User: The target is a PemK/MazF family toxin from Nostoc: MLQPDLLECGDVVIVTLPTSTPRGREQQGTRPAVVVGIPWAEVRYPMLMIAPLTTQSGSWVFNNPSLYPRLPASAGGLPLSSIVLLDQTRGLDINRVLTYLGTLTPEQYVPIVDGLTQLFRQ
The starting nanobody is: QVQLVESGGGLVQAGGSLRLSCAASGFTVSLVAMAWYRQAPGKEREWVAAILGNGDGTRYADSVKGRFTISRDNAKNTVYLQMNSLKPEDTAVYYCNVFNLKSLDSITEYWGQGTQVTVSA

A model of the two together, with the target as the first chain:
């Protein structure tokens, strides 16, 4: 079990995403994610904000690149080119983080922050 | 078939050193992130260290930072945990771990059998 103070924004981790009823199209199960927020100071529970990743692509990636930033192979320890699903950014208990894979470079992380900023400033 | 086999554990006096090995088969260690965990009696398994899949990065739990070093030898397909300045609190079964990332939509977790480390006061 990882501790919250060992994680940084821009870390790529493996998480276990819970399943839900009713079932939606959210990513579920064991998968990689980017740490995009770490609550500060005294917290009620050790939560993180994460955005999941996929290798599946489609026109939606090219039509909306700010919501779906692309990462090249090797980024953050990922073996394949990946897409960050900013529309699925969520809170997650630290107990669901299984391990580190790597850390994004600032150049790779900036588009993720920009996309989230755009999403939240609507 | 992915297999992980830990070795190098044993009994050691406080202040001593051990090097654990995790021999891997069925995949190439240079291409993936690997981690060491430990489980002390009556406690939950805890993460200790990771070597990142992009070759240069390492991360350590605060309790071992400065004392433990994770590394890999690609020629031997093996990951190591060099443990220096050992304390009785480091007594645990140590496990290595890998996630198979051939598909980000189908990730498989693998563990070794563990190797016991006992640090006497």
């Amino acid at each position: 079990m990882l501790q919250p103070d060992l994680l940084e924004c821009g870390d790529v981790v493996i998480v276990t995403l819970p399943t839900s009823t009713p079932r939606g199209r959210e990513q579920q199960g064991t998968r990689p994610a980017v740490v995009v927020g770490i609550p500060w100071a005294e917290v009620r529970y050790p939560m993180l904000m994460i955005a999941p990743l996929t290798t599946q692509s489609g026109s939606w990636v090219f039509n909306n690149p700010s919501l779906y930033p692309r990462l090249p192979a090797s980024a953050g320890g990922l073996p394949l080119s990946s897409i960050v699903l900013l529309d699925q950014t969520r809170g997650l208990d630290i107990n669901r983080v299984l391990t580190y894979l790597g850390t994004l470079t600032p150049e790779q992380y900036v588009p993720i922050v920009d996309g989230l900023t755009q999403l939240f400033r609507q | 078939q992915v297999q992980l086999v830990e070795s190098g554990g044993g009994l050691v006096q406080a202040g001593g050193s051990l090097r654990l090995s995790c021999a891997a088969s069925g995949f190439t260690v240079s291409l993936v992130a690997m981690a060491w965990y430990r489980q002390a009696p009556g406690k939950e398994r805890e993460w200790v260290a990771a070597i990142l899949g992009n070759g240069d990065g390492t991360r350590y739990a605060d309790s071992v930072k400065g004392r433990f070093t994770i590394s890999r030898d690609n020629a031997k397909n093996t990951v190591y945990l060099q443990m220096n300045s050992l304390k009785p609190e480091d007594t645990a079964v140590y496990y290595c771990n890998v996630f198979n990332l051939k598909s980000l939509d189908s990730i498989t977790e693998y563990w070794g059998q563990g190797t016991q480390v006992t640090v006497s006061a």
Where do they meet?

Advisor: All structures and binding effects here come from computation, not experiment. With each chain numbered sequentially, the site centres on the target strand from L98 to T103, which all three CDR loops touch. CDR2 also reaches the target's acidic E8 and D11, while CDR3 covers its I14, R31, P32 and P79.

User: What does the first step, L101D in CDR3, do?

Advisor: Predicted binding is greatly reduced. Binder L101 rests against target P79 and L101, whereas the variant has no reliable pose. Burying a charge in this nonpolar patch is probably costly.

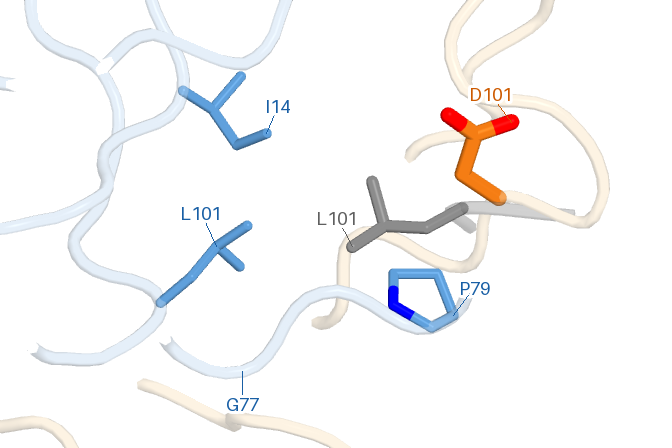
Binder L101D, with the old side chain gray, the new one orange, and target I14, G77, P79 and L101 blue. Only one of the repeated predictions is pictured each time, with dashes for its possible hydrogen bonds; the text goes by what most predictions agree on, which may be fewer bonds.

User: And R59H in CDR2 with F99V in CDR3?

Advisor: The pair ranks far worse, and its placement is uncertain. Binder R59 forms salt bridges with target E8 and D11, and binder F99 covers target I14, L98 and T99. Shorter side chains may fall short at either site.

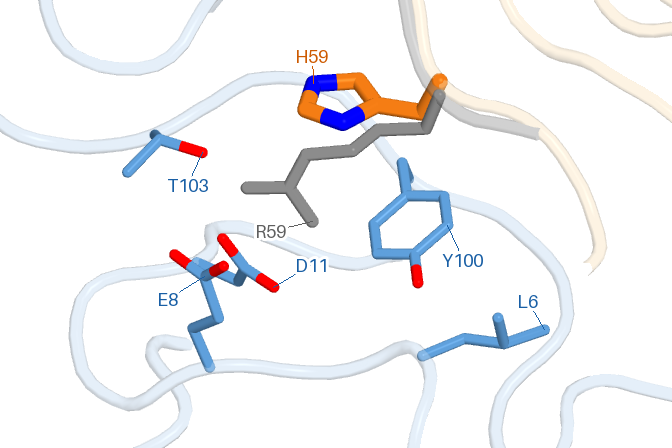
Binder R59H laid onto the earlier pose, near target E8, D11 and Y100.

User: What about L52Y in CDR2 with D105R in CDR3?

Advisor: This scores far below the start, with no dependable pose. Binder L52 lies along target Y100 to G102, and binder D105 pairs with target R31. Repulsion between arginines is plausible, though this step cannot separate the replacements.

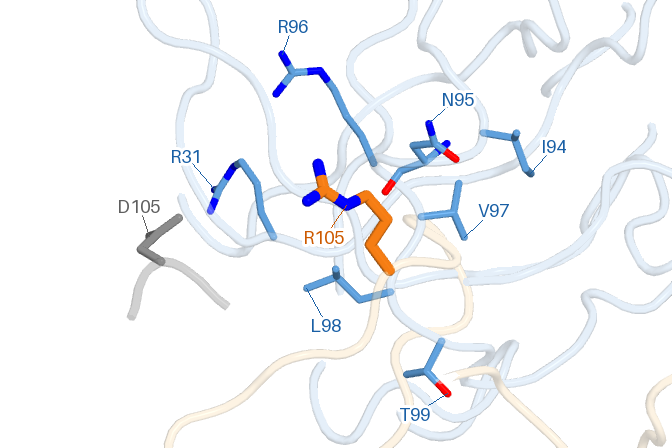
Binder D105R laid onto the earlier pose, near target R31 and R96.

User: How does R59N with L101Y fare?

Advisor: It is predicted to bind much more weakly and cannot be placed reliably. Asparagine lacks the charge to pair with target E8 and D11, and tyrosine may crowd target P79.

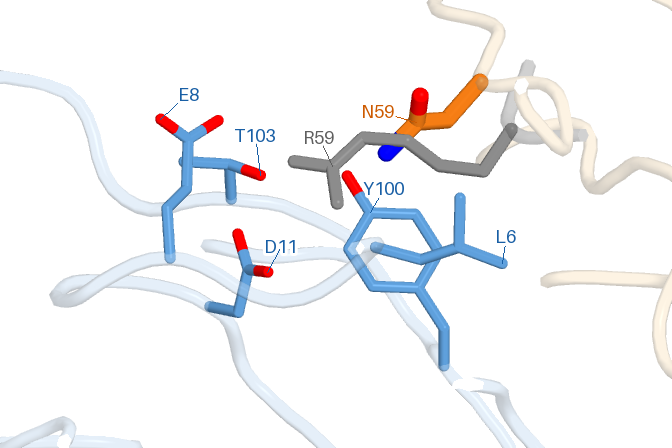
Binder R59N beside target E8, D11 and Y100.

User: What happens with A35H in CDR1?

Advisor: Predicted binding is improved, making this the incumbent, the design that later steps build on. Alanine only grazes target T99; histidine hydrogen-bonds to it and to the backbone of target Y100, and also leans against Y100. These gains apparently outweigh lost hydrogen bonds to target L98 and R31.

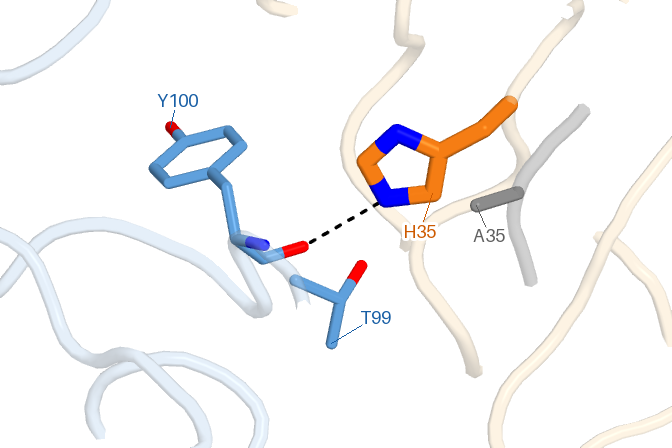
Binder A35H beside target T99 and Y100.

User: And A33I in CDR1 with S103N in CDR3?

Advisor: That ranks worse than the incumbent. Isoleucine touches target L101 as alanine does, and asparagine finds no steady partner. Binder H35 loses its hold on target Y100, perhaps because the added bulk nearby displaces it.

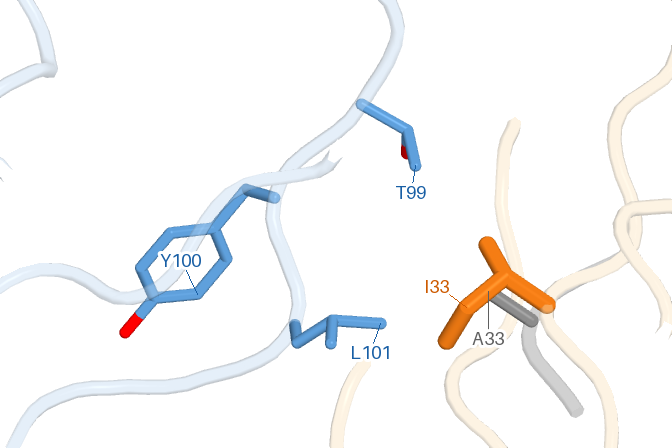
Binder A33I near target T99, Y100 and L101, with the old binder laid onto the new pose.

User: What does L52Y do alone?

Advisor: Predicted binding is essentially unchanged, so leucine stays. Both side chains lie against target Y100 and G102. This points to D105R as the likelier problem in the earlier pair, although that design lacks binder H35.

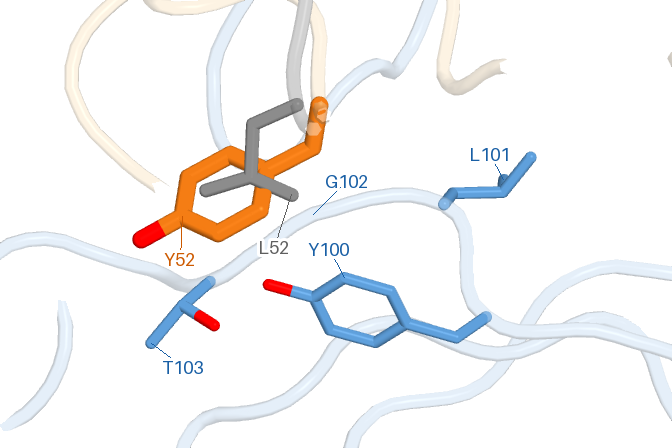
Binder L52Y along target Y100 to T103.

User: How about A33N with L101I?

Advisor: Together they are predicted to be deleterious. Isoleucine keeps leucine's contacts, and asparagine adds hydrogen bonds to the target backbone at Y100 and L101. However, binder H35 lets go of target Y100 and binder R59 loses its bond to target T103, which may be a poor trade.

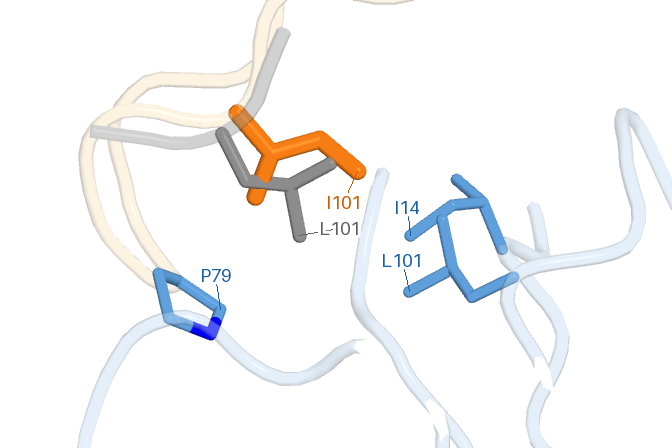
Binder L101I among target I14, P79 and L101.

User: And K102I with I107S, both in CDR3?

Advisor: The variant scores below the incumbent. Binder position 102 stays peripheral, but serine only brushes target T30, where binder I107 covers both T30 and R31. The salt bridge from binder D105 to target R31 also disappears, suggesting a less well seated loop.

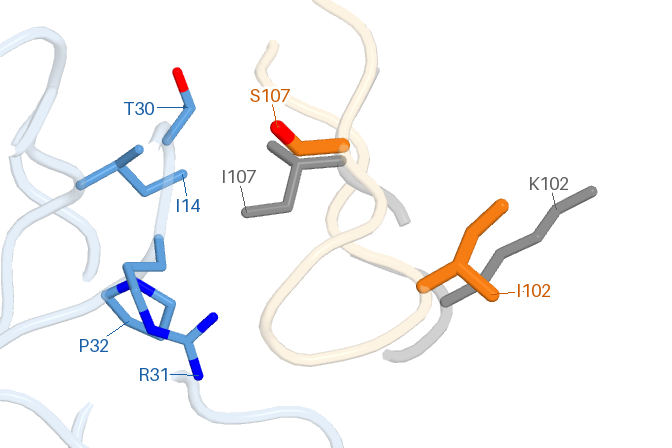
Binder I107S and K102I, with target I14, T30, R31 and P32.

User: What about S103G with I107L?

Advisor: Predicted binding is reduced. Glycine, like serine, hardly meets the target, while leucine settles on target I14 instead of T30 and R31. The salt bridge to R31 is again lost, so side-chain shape or loop flexibility may matter.

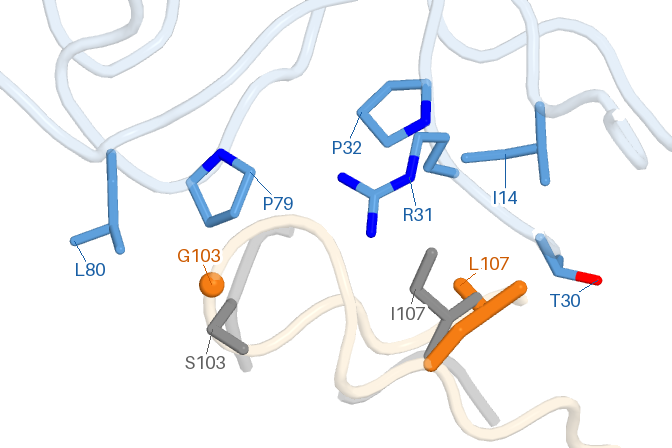
Binder I107L and S103G, with target I14, T30, R31, P79 and L80.

User: What does R59D do?

Advisor: It ranks far worse. Arginine bridges to target E8 and D11, lies against Y100, and hydrogen-bonds to T103 and the L6 backbone. Aspartate merely skims target L6 and brings negative charge toward an acidic patch. Both reach and positive charge appear important.

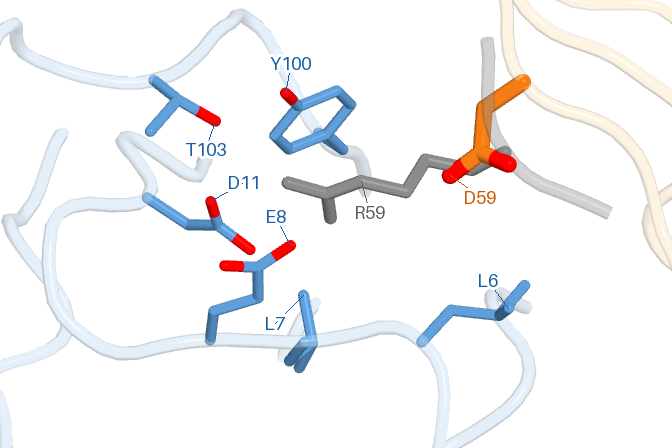
Binder R59D near target L6, E8, D11, Y100 and T103.

User: And H35Y with F99T?

Advisor: This is predicted to be strongly deleterious, and no trustworthy pose emerges. Tyrosine may be too large for histidine's place beside target T99 and Y100, while threonine may leave target L98 uncovered.

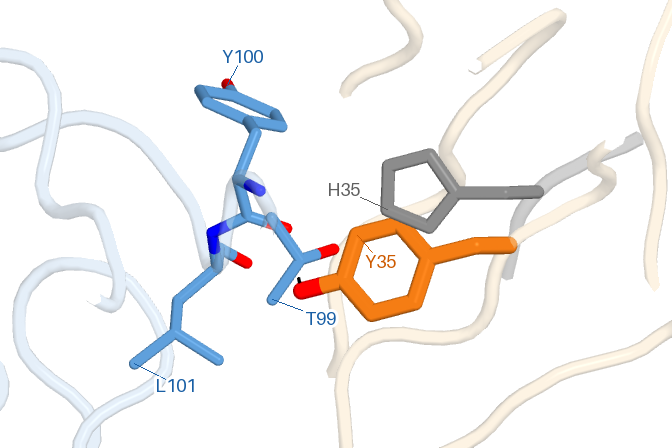
Binder H35Y beside target T99, Y100 and L101.

User: How does A33F with H35L compare?

Advisor: It is predicted to be about neutral, and the incumbent stays. Leucine gives up histidine's hydrogen bonds, while phenylalanine reaches target T99 as well as L101. The pose shifts, and binder D105 gains hydrogen bonds to target R31 and T54, so gains and losses may cancel.

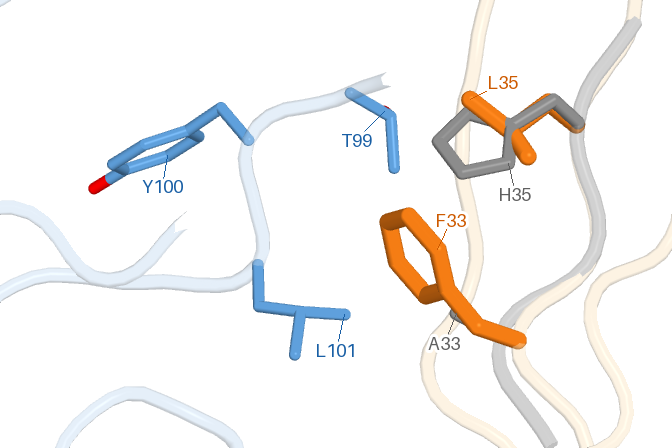
Binder A33F and H35L near target T99 to L101, with the old binder laid onto the new pose.

User: What about I107K?

Advisor: Predicted binding is sharply reduced, leaving the pose unresolved. Isoleucine sits against target T30 and R31, so lysine would probably put two positive charges together.

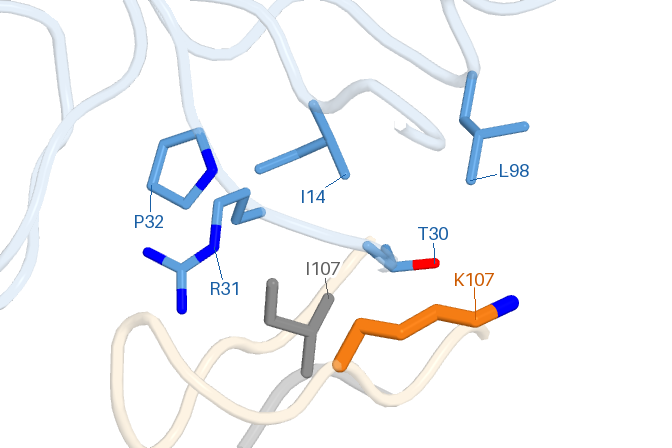
Binder I107K near target I14, T30 and R31.

User: And L104N with D105G in CDR3?

Advisor: The pair is predicted to bind more weakly. Binder L104 nestles among target P32, L53, T54 and T55, and binder D105 pairs with target R31. Neither replacement holds a lasting contact, and either loss could explain the result.

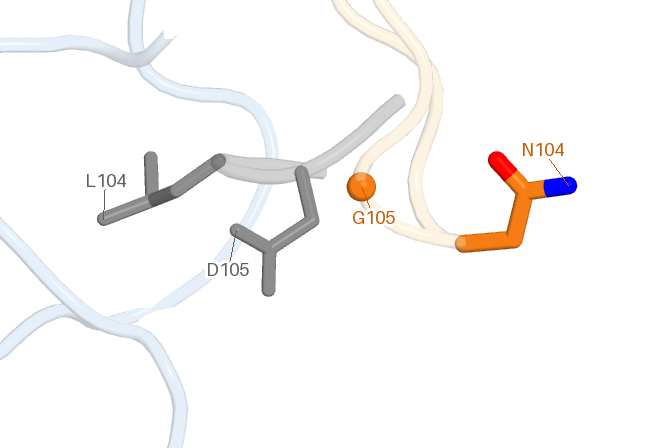
Binder L104N and D105G, with the old binder laid onto the new pose.

User: What happens with L52F and F99Y?

Advisor: This ranks better and becomes the incumbent. Phenylalanine adds target L101 to leucine's contacts with Y100 and G102, while tyrosine keeps a ring against target L98 and T99. Binder framework residues W47 and D62 gain contacts with target Y100 and Q3, respectively. Neither replacement can be credited alone.

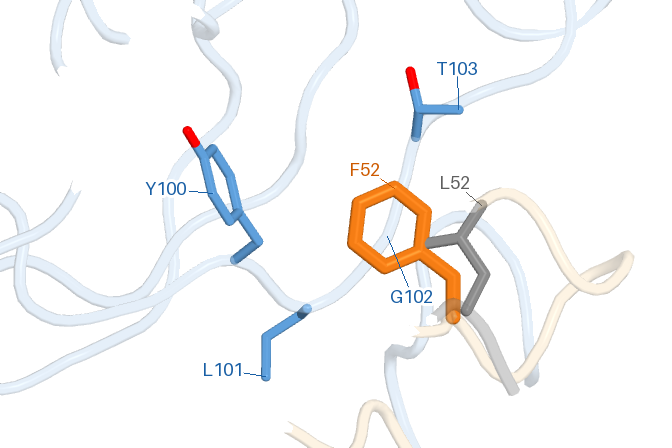
Binder L52F along target Y100 to T103.

User: How about N54T in CDR2 with L104F?

Advisor: It scores below the new incumbent. Binder N54 touches target G76 and hydrogen-bonds to the target T103 backbone; threonine does neither. Phenylalanine spreads to target L78, L80 and S82 but leaves P79. The lost hydrogen bond or the extra bulk could be responsible.

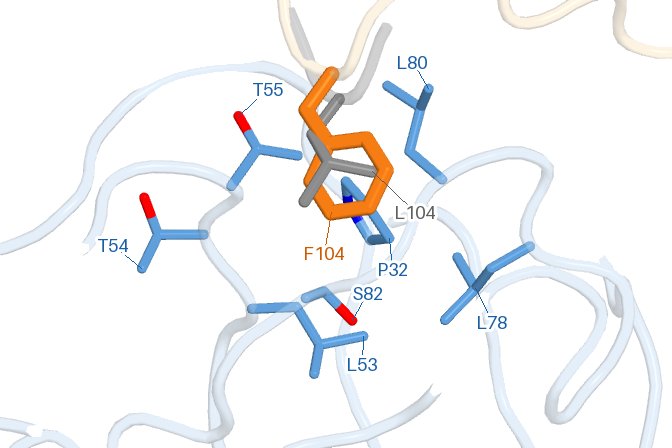
Binder L104F among target P32, L53, T55, L78 and L80.

User: And F52A with S106D in CDR3?

Advisor: The combination is predicted to be beneficial, and both replacements are kept. Alanine retains only the contact with target Y100, but binder G53 gains a backbone-to-backbone hydrogen bond with target L101, perhaps because the loop can approach more closely. Neither residue at binder position 106 has a steady partner, so contacts do not explain any contribution there.

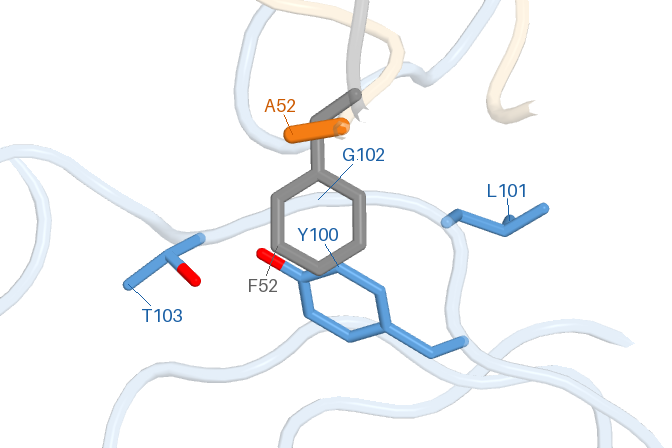
Binder F52A along target Y100 to T103.

User: Which design is best overall?

Advisor: The one carrying A35H, L52A, F99Y and S106D, which ranks far better than the start and has a confidently predicted interface: QVQLVESGGGLVQAGGSLRLSCAASGFTVSLVAMHWYRQAPGKEREWVAAIAGNGDGTRYADSVKGRFTISRDNAKNTVYLQMNSLKPEDTAVYYCNVYNLKSLDDITEYWGQGTQVTVSA

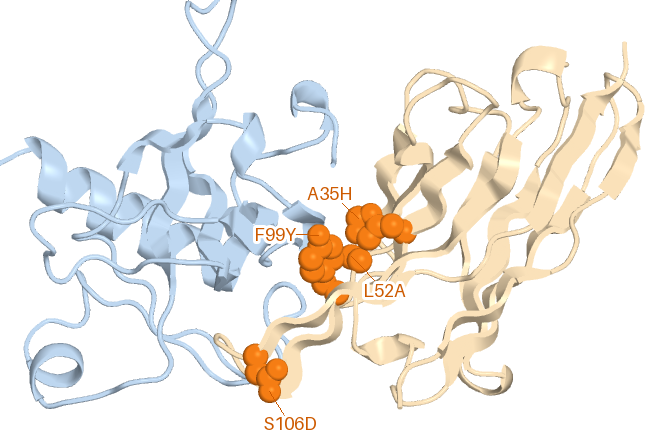
The final complex, with the target pale blue, the binder pale orange, and side chains that differ from the start as orange spheres.

User: What does this target want from a binder?

Advisor: The predictions favor hydrogen bonds along the target strand from T99 to T103, supplied by binder H35, N54 and the G53 backbone, plus a long, positive side chain, binder R59, facing target E8 and D11. Alanine suits binder position 33, while position 52 accepts several sizes.

In CDR3, they favor an aromatic ring at 99, leucines at 101 and 104, and isoleucine at 107, with D105 pairing with target R31, though several of these preferences rest on paired replacements. The clearest things to avoid are negative charge at binder positions 59 and 101, and positive charge near target R31, at binder position 107 and probably 105.